# Mutating a minibinder against ribosomal protein uL23

The target is the bacterial large ribosomal subunit protein uL23.

Target sequence: MNPNDIIIRPVISEKSTLMMEDNKYVFKVATNANKHTVKMAIKEIFGVVPEKVNIINVRGKNRRLRYRVGKKAAWKKAIVTLKAGDKIQIFEGQ

Starting binder: MKEAIKKIFKKMREIRKKVKEGKVDVEKDAEEAAKLFYKLGEDAGEELKKKMKEYLRKLLEGGDPDDEDLKEELEEAIEDILFKYMKRLLQQ

Structure prediction before any mutation:
Amino acid sequence: MNPNDIIIRPVISEKSTLMMEDNKYVFKVATNANKHTVKMAIKEIFGVVPEKVNIINVRGKNRRLRYRVGKKAAWKKAIVTLKAGDKIQIFEGQ
Amino acid sequence: MKEAIKKIFKKMREIRKKVKEGKVDVEKDAEEAAKLFYKLGEDAGEELKKKMKEYLRKLLEGGDPDDEDLKEELEEAIEDILFKYMKRLLQQ
Repeated sequence: MNPNDIIIRPVISEKSTLMMEDNKYVFKVATNANKHTVKMAIKEIFGVVPEKVNIINVRGKNRRLRYRVGKKAAWKKAIVTLKAGDKIQIFEGQ
Repeated sequence: MKEAIKKIFKKMREIRKKVKEGKVDVEKDAEEAAKLFYKLGEDAGEELKKKMKEYLRKLLEGGDPDDEDLKEELEEAIEDILFKYMKRLLQQ
């Protein structure tokens, strides 16, 4: 499976930003992803091997918003913990 | 980028305090937020300014600054802006 099909996009929120201080990075991942496929995808895309990957299934929101187009479908996130000294370069740029 | 992300969320916390104190200036506060993203590109700063103004106007129309849905809307907008920038970097 293509690594870019496993790692969909970074999750950037106030909470995930605080986790970056602990060398933890949050990504939205494919629903069929698991710890191993995420670890390999991070290695291929960013050139680092995570120390740990935690998978969290995020529950979808209840319906009720008939005049909003927003979708709160269930999705899967991965919390990627890096070894001390490792970094994900796209966050370090600029 | 990590520093700009940290600063925008610090600014969001400051803005929520200003709303509760009745001290928000939509144009000034949106511009201050946008300055954090101009280093990522002029378009990133301008889009953040636009999204911040939308957020601030909702708060002034009676929105709750602690409303999780309003916070999530702005966070998703920030994420979209940053993801567009990240996609350009990854394709270089």

All structures and binding outcomes here are computational predictions, and none has been measured.

## K39Q, L40N and E79F

What happens when an interface acid turns aromatic? Binder E79 forms a salt bridge with target R9 and hydrogen-bonds to the target's I12 backbone. Binder K39 grazes target Q94, while L40 has no lasting contact.

The mutant is predicted to destabilize the complex severely, and no reliable binding arrangement emerges. Losing E79's polar bonds may contribute, though L40N could also disturb the binder's fold.

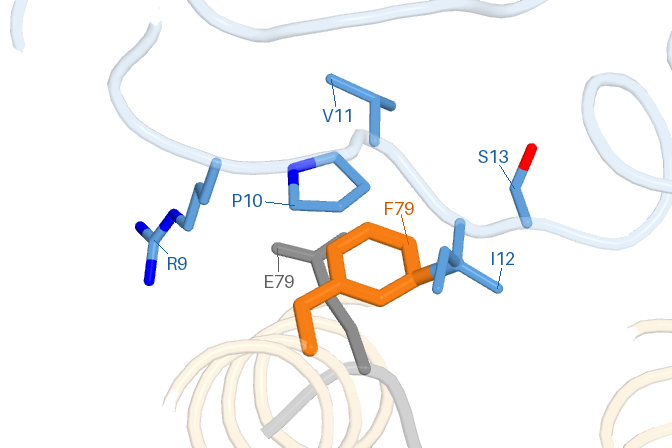
E79F beside target R9 through S13, with the old side chain gray, the new one orange and target residues blue. Only one of the repeated predictions is pictured each time, with dashes for its possible hydrogen bonds; the text counts only contacts that most of the models share.

## E72D, E79R and D80K

Can the binder's fourth helix take a shorter acid and two charge reversals? Its E72 pairs with target K61 and K72, and its E79 and D80 with target R9.

Strong destabilization is predicted, and the binder cannot be placed with confidence. The new positive charges probably repel target R9.

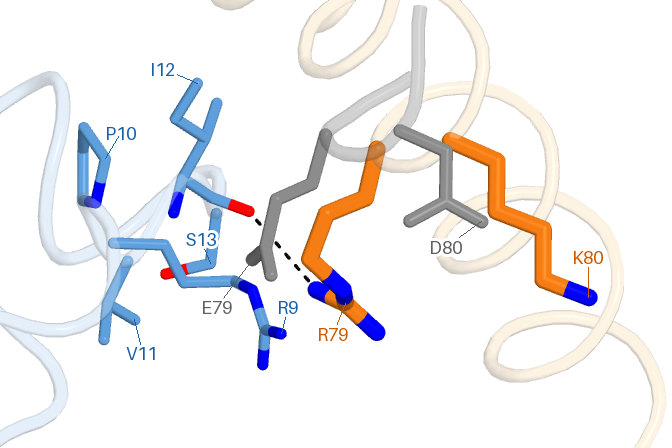
E79R and D80K near target R9 through S13.

## E3K, E79S and F83D

What about smaller side chains at 79 and 83, plus a charge reversal at 3? Binder E79 engages target R9 and I12, F83 rests against target R9 and P10, and E3 has no steady partner.

This combination is predicted to stabilize the complex and becomes the parent sequence. Binder S79 gives up the salt bridge but keeps the backbone hydrogen bond, D83 retains phenylalanine's neighbors, and K3 brushes target Q94. Binder I78 now reaches target I12, and M86 shifts from target F91 to F46. Serine may let the helix settle closer while aspartate complements the arginine, but no single mutation can take the credit.

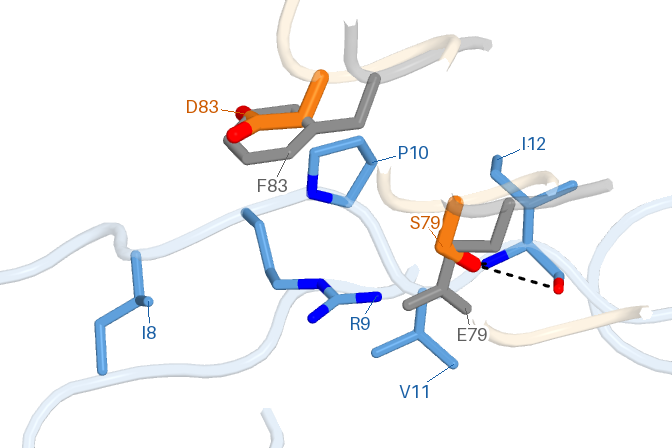
E79S and F83D against target I8 through I12.

## I8L

Does side-chain shape matter at binder I8, which has no regular contact with the target?

Predicted stability hardly moves, so the parent sequence stays. Leucine makes no contact either, and binder K2 loses its hold on target Y25 at little apparent cost.

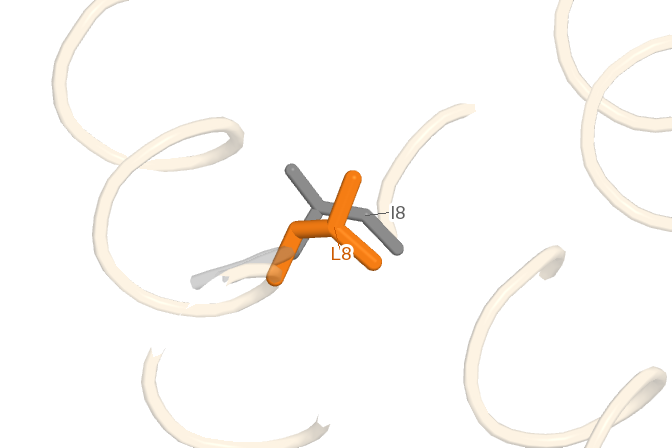
I8L, with no target residue near enough to draw.

## K6R, D83I and L89Y

How do larger side chains fare? Binder K6 pairs with target E21, D83 lies against target R9 and P10, and L89 meets target I90.

Together they are predicted to destabilize the complex greatly. Binder I83 keeps the same neighbors and Y89 adds target Q89, but R6 loses the salt bridge and I78 leaves target I12. Poorer charge pairing is a plausible cause.

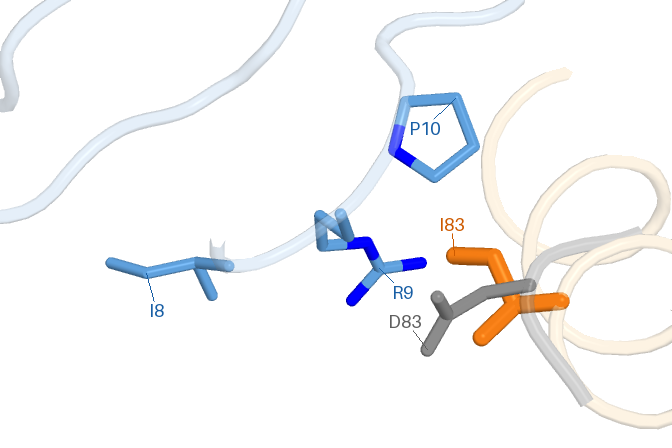
D83I beside target I8, R9 and P10.

## K39L

Can leucine replace binder K39, which now leans on the target's last residue, Q94?

The mutation is predicted to destabilize the complex. Leucine loses that contact, and several others go too, including the salt bridge from binder R16 to target E14. Lysine may better suit the target's polar tail.

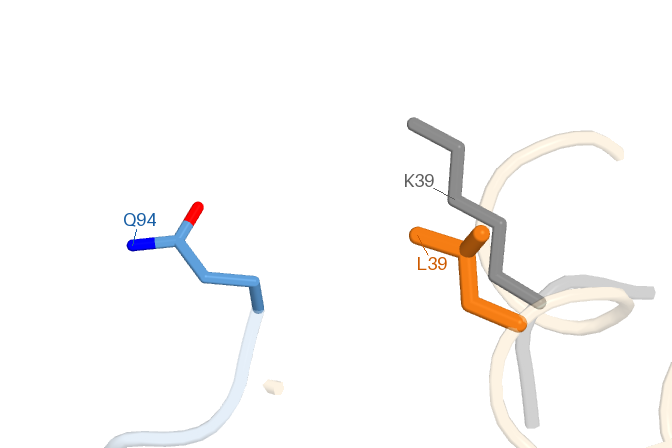
K39L near target Q94.

## E72T, D80W and D83M

What if three acids become neutral? Binder E72 bridges target K61 and K72, while D80 and D83 both meet target R9.

The prediction is a large destabilization, with no dependable model of the complex. These basic target residues likely favor acidic partners, although tryptophan's bulk could also interfere.

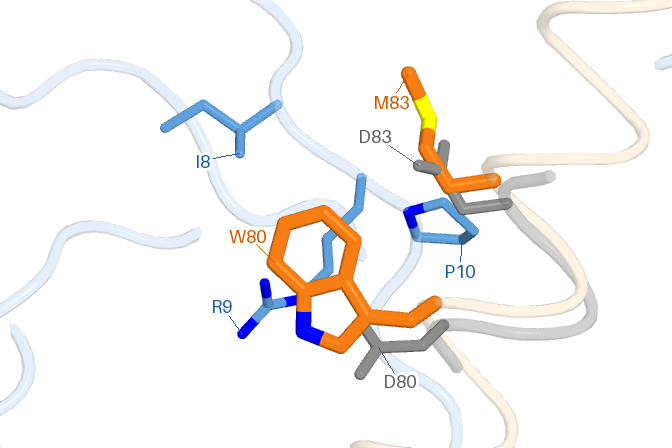
D83M and D80W by target I8, R9 and P10.

## K3Y, R16K and L90F

What do two aromatic rings and a shorter basic residue do? Binder K3 skims target Q94, R16 pairs with target E14, and L90 touches target I90.

This mutant is predicted to be sharply destabilizing. Binder F90 finds target I45 and F46, but Y3 and K16 have no steady partners. The new hydrophobic contacts apparently cannot offset the losses, which include the salt bridge.

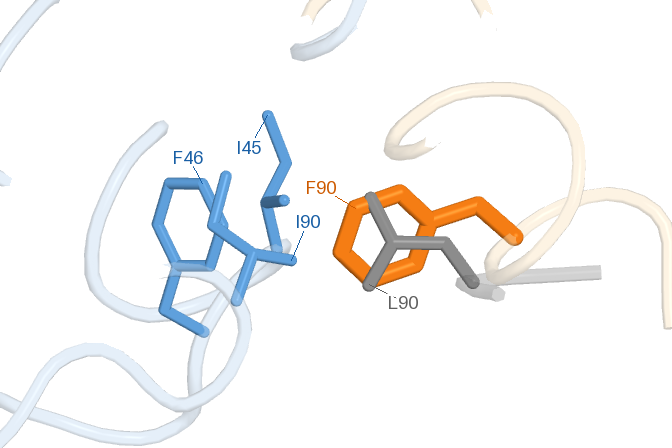
L90F with target I45, F46 and I90.

## L82I

Does moving a branch matter where binder L82 presses against target I12?

It does: the mutation is predicted to stabilize the complex, and it joins the parent sequence. Isoleucine touches the same residue, while binder K2 lets go of target Y25. A snugger hydrophobic fit is possible, but the contacts do not explain the gain.

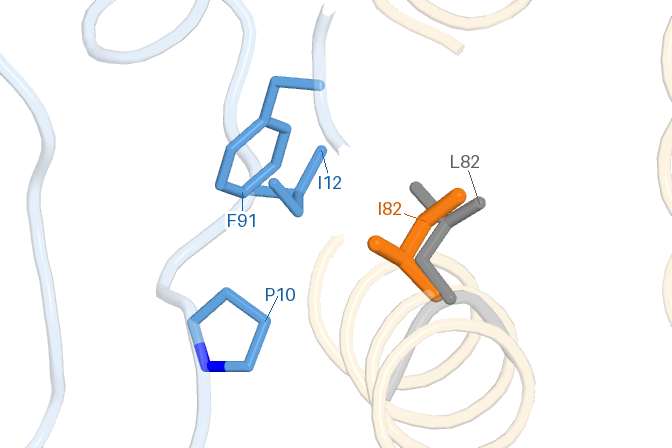
L82I among target P10, I12 and F91.

## K39L with I82 in place

Does K39L behave differently in the new parent sequence, where the lysine only grazes target Q94?

Again it is predicted to destabilize the complex. Leucine keeps the faint contact, so that touch alone cannot explain the preference for lysine. The effect may be indirect: binder M1 loses a backbone hydrogen bond to target F91, and F9 parts from target I12.

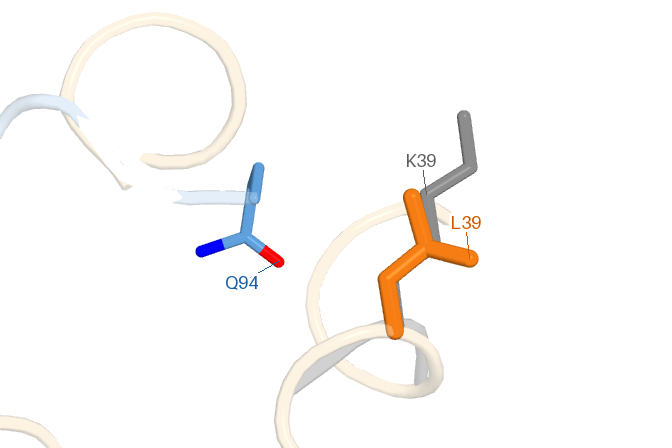
K39L alongside target Q94.

## K39N, S79Y and M86L

Is there room for tyrosine at 79, alongside shorter residues at 39 and 86? Binder S79 bonds to the target's I12 backbone, M86 nestles against target P10, F46 and I90, and K39 brushes target Q94.

A steep loss of stability is predicted. Binder Y79 spreads over target R9, P10 and I12, but N39, I78, D83 and L86 lose contact. The ring may prop the helix away from the surface.

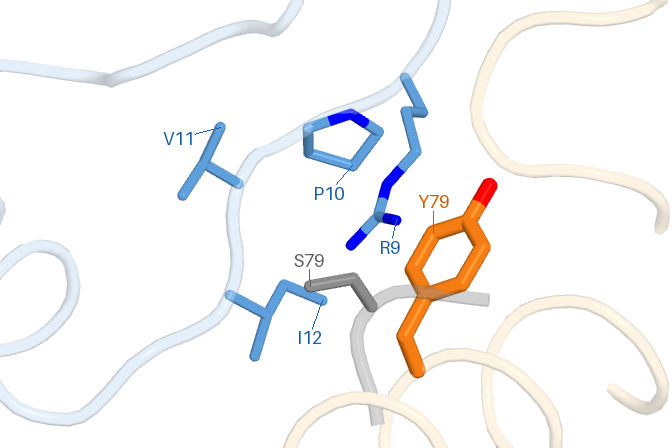
S79Y against target R9 through I12.

## K2I, L70F and E75I

Would a more hydrophobic surface help? Binder K2 touches target M20, pairs with target E92 and bonds backbone to backbone with target F91. Binder E75 meets target S13 and the E14 backbone, while L70 has no steady partner.

The trio is predicted to destabilize the complex heavily, leaving the binder without a convincing placement. Isoleucine cannot supply either polar side-chain bond, which may be why.

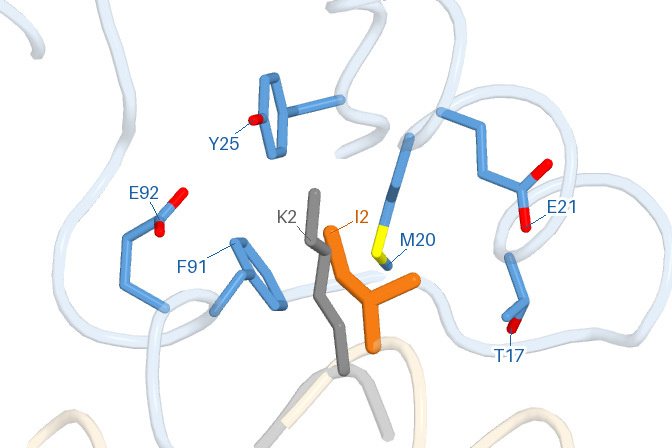
K2I near target T17, M20, E21, Y25, F91 and E92.

## E76D

Can a shorter acid stand in for binder E76, which pairs with target K72 and has a backbone hydrogen bond with target R9?

Predicted stability is about the same, and the mutation is not kept. Aspartate loses the hydrogen bond but preserves the salt bridge, suggesting that either length serves.

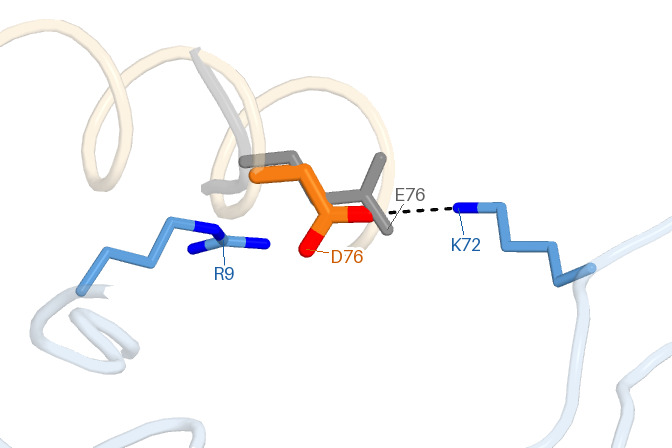
E76D with target R9 and K72.

## K35E

What does reversing the charge do at binder K35, which has no lasting target contact?

The mutant is predicted to leave stability essentially unchanged and is set aside. Glutamate finds no partner either, the likely reason.

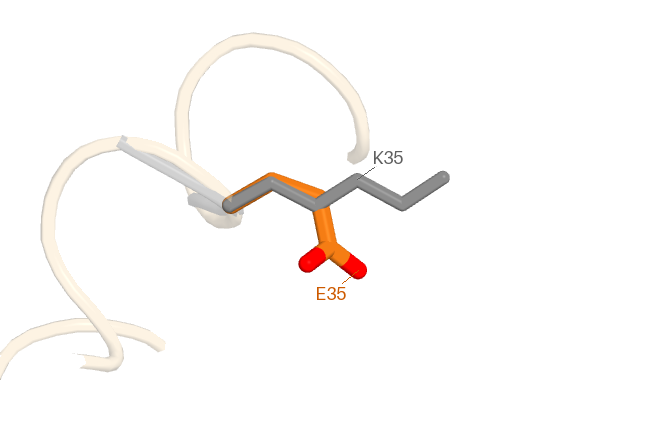
K35E, with no target residue within drawing range.

## K71I

Does the binder need the salt bridge between its K71 and target E14?

Apparently not: the predicted effect is neutral, and the parent sequence stands. Isoleucine loses the contact, but binder R13 and R16 may give that glutamate enough partners.

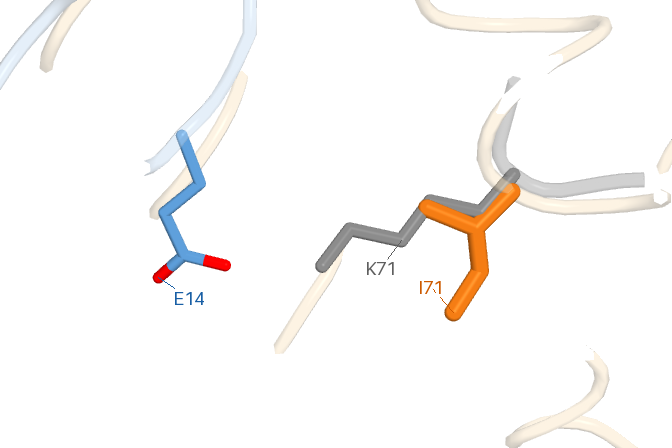
K71I near target E14.

## V19A, L60K and E76D

What if E76D comes with mutations at binder V19 and L60, neither in steady contact with the target? Binder E76 still engages target R9 and K72.

The set is predicted to stabilize the complex, and all three are carried forward. Binder D76 keeps the salt bridge to target K72, while A19 and K60 stay off the interface. Since E76D alone is neutral, the other mutations seem to be involved, though the contacts do not show how.

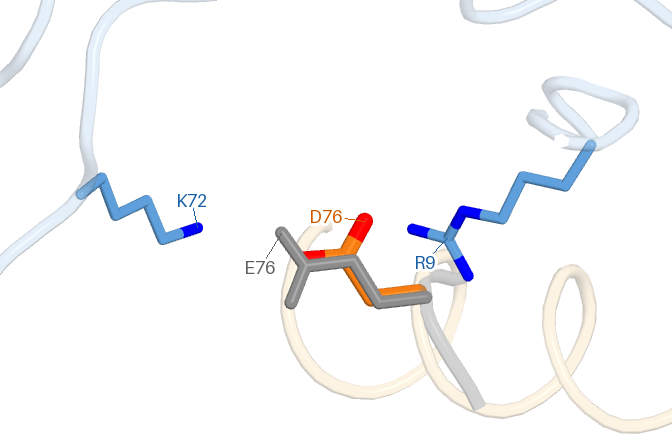
E76D in the triple mutant, beside target R9 and K72.

## Y85A

Does binder Y85 need its ring, which only skims target Q94?

Trimming it makes little difference to predicted stability, so tyrosine stays. Alanine has no target contact, and binder M1 slips off target I90. Both contacts appear dispensable.

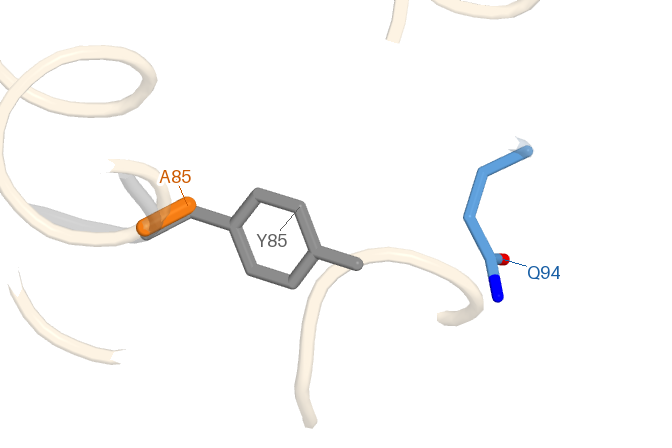
Y85A next to target Q94.

## What uL23 wants from a binder

The best design carries E3K, V19A, L60K, E76D, E79S, L82I and F83D, and is predicted to form a far more stable complex than the starting binder.

Final binder: MKKAIKKIFKKMREIRKKAKEGKVDVEKDAEEAAKLFYKLGEDAGEELKKKMKEYLRKLKEGGDPDDEDLKEELEDAISDIIDKYMKRLLQQ

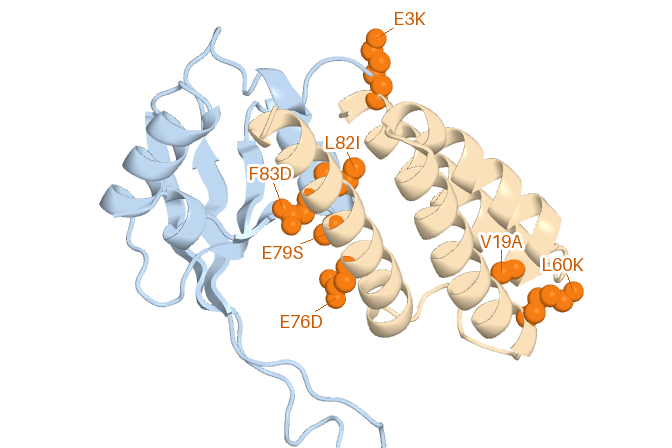
The final complex, with the target pale blue, the binder pale orange and side chains that differ from the start as orange spheres.

The predictions favor a hydrophobic center built from the binder's first and fourth helices. Binder I5, F9, I78 and I82 surround target I12, with isoleucine preferred over leucine at 82. Binder M86, L89 and L90 cover target I90, while M1 and K2 bond to the backbone of the target's tail.

Around that center, they favor complementary charges. Binder acids at 69, 72 and 76 face target K61, R68 and K72, and those at 80 and 83 face target R9. Binder K2 pairs with target E92, K6 with target E21, and R13 and R16 with target E14. A small hydrogen-bonding residue appears to suit binder position 79.

The predictions disfavor leucine in place of binder K39. They also argue against bulk at 79, removing the acids facing target R9, and hydrophobic residues at 2 and 75, although those lessons come only from combined mutations.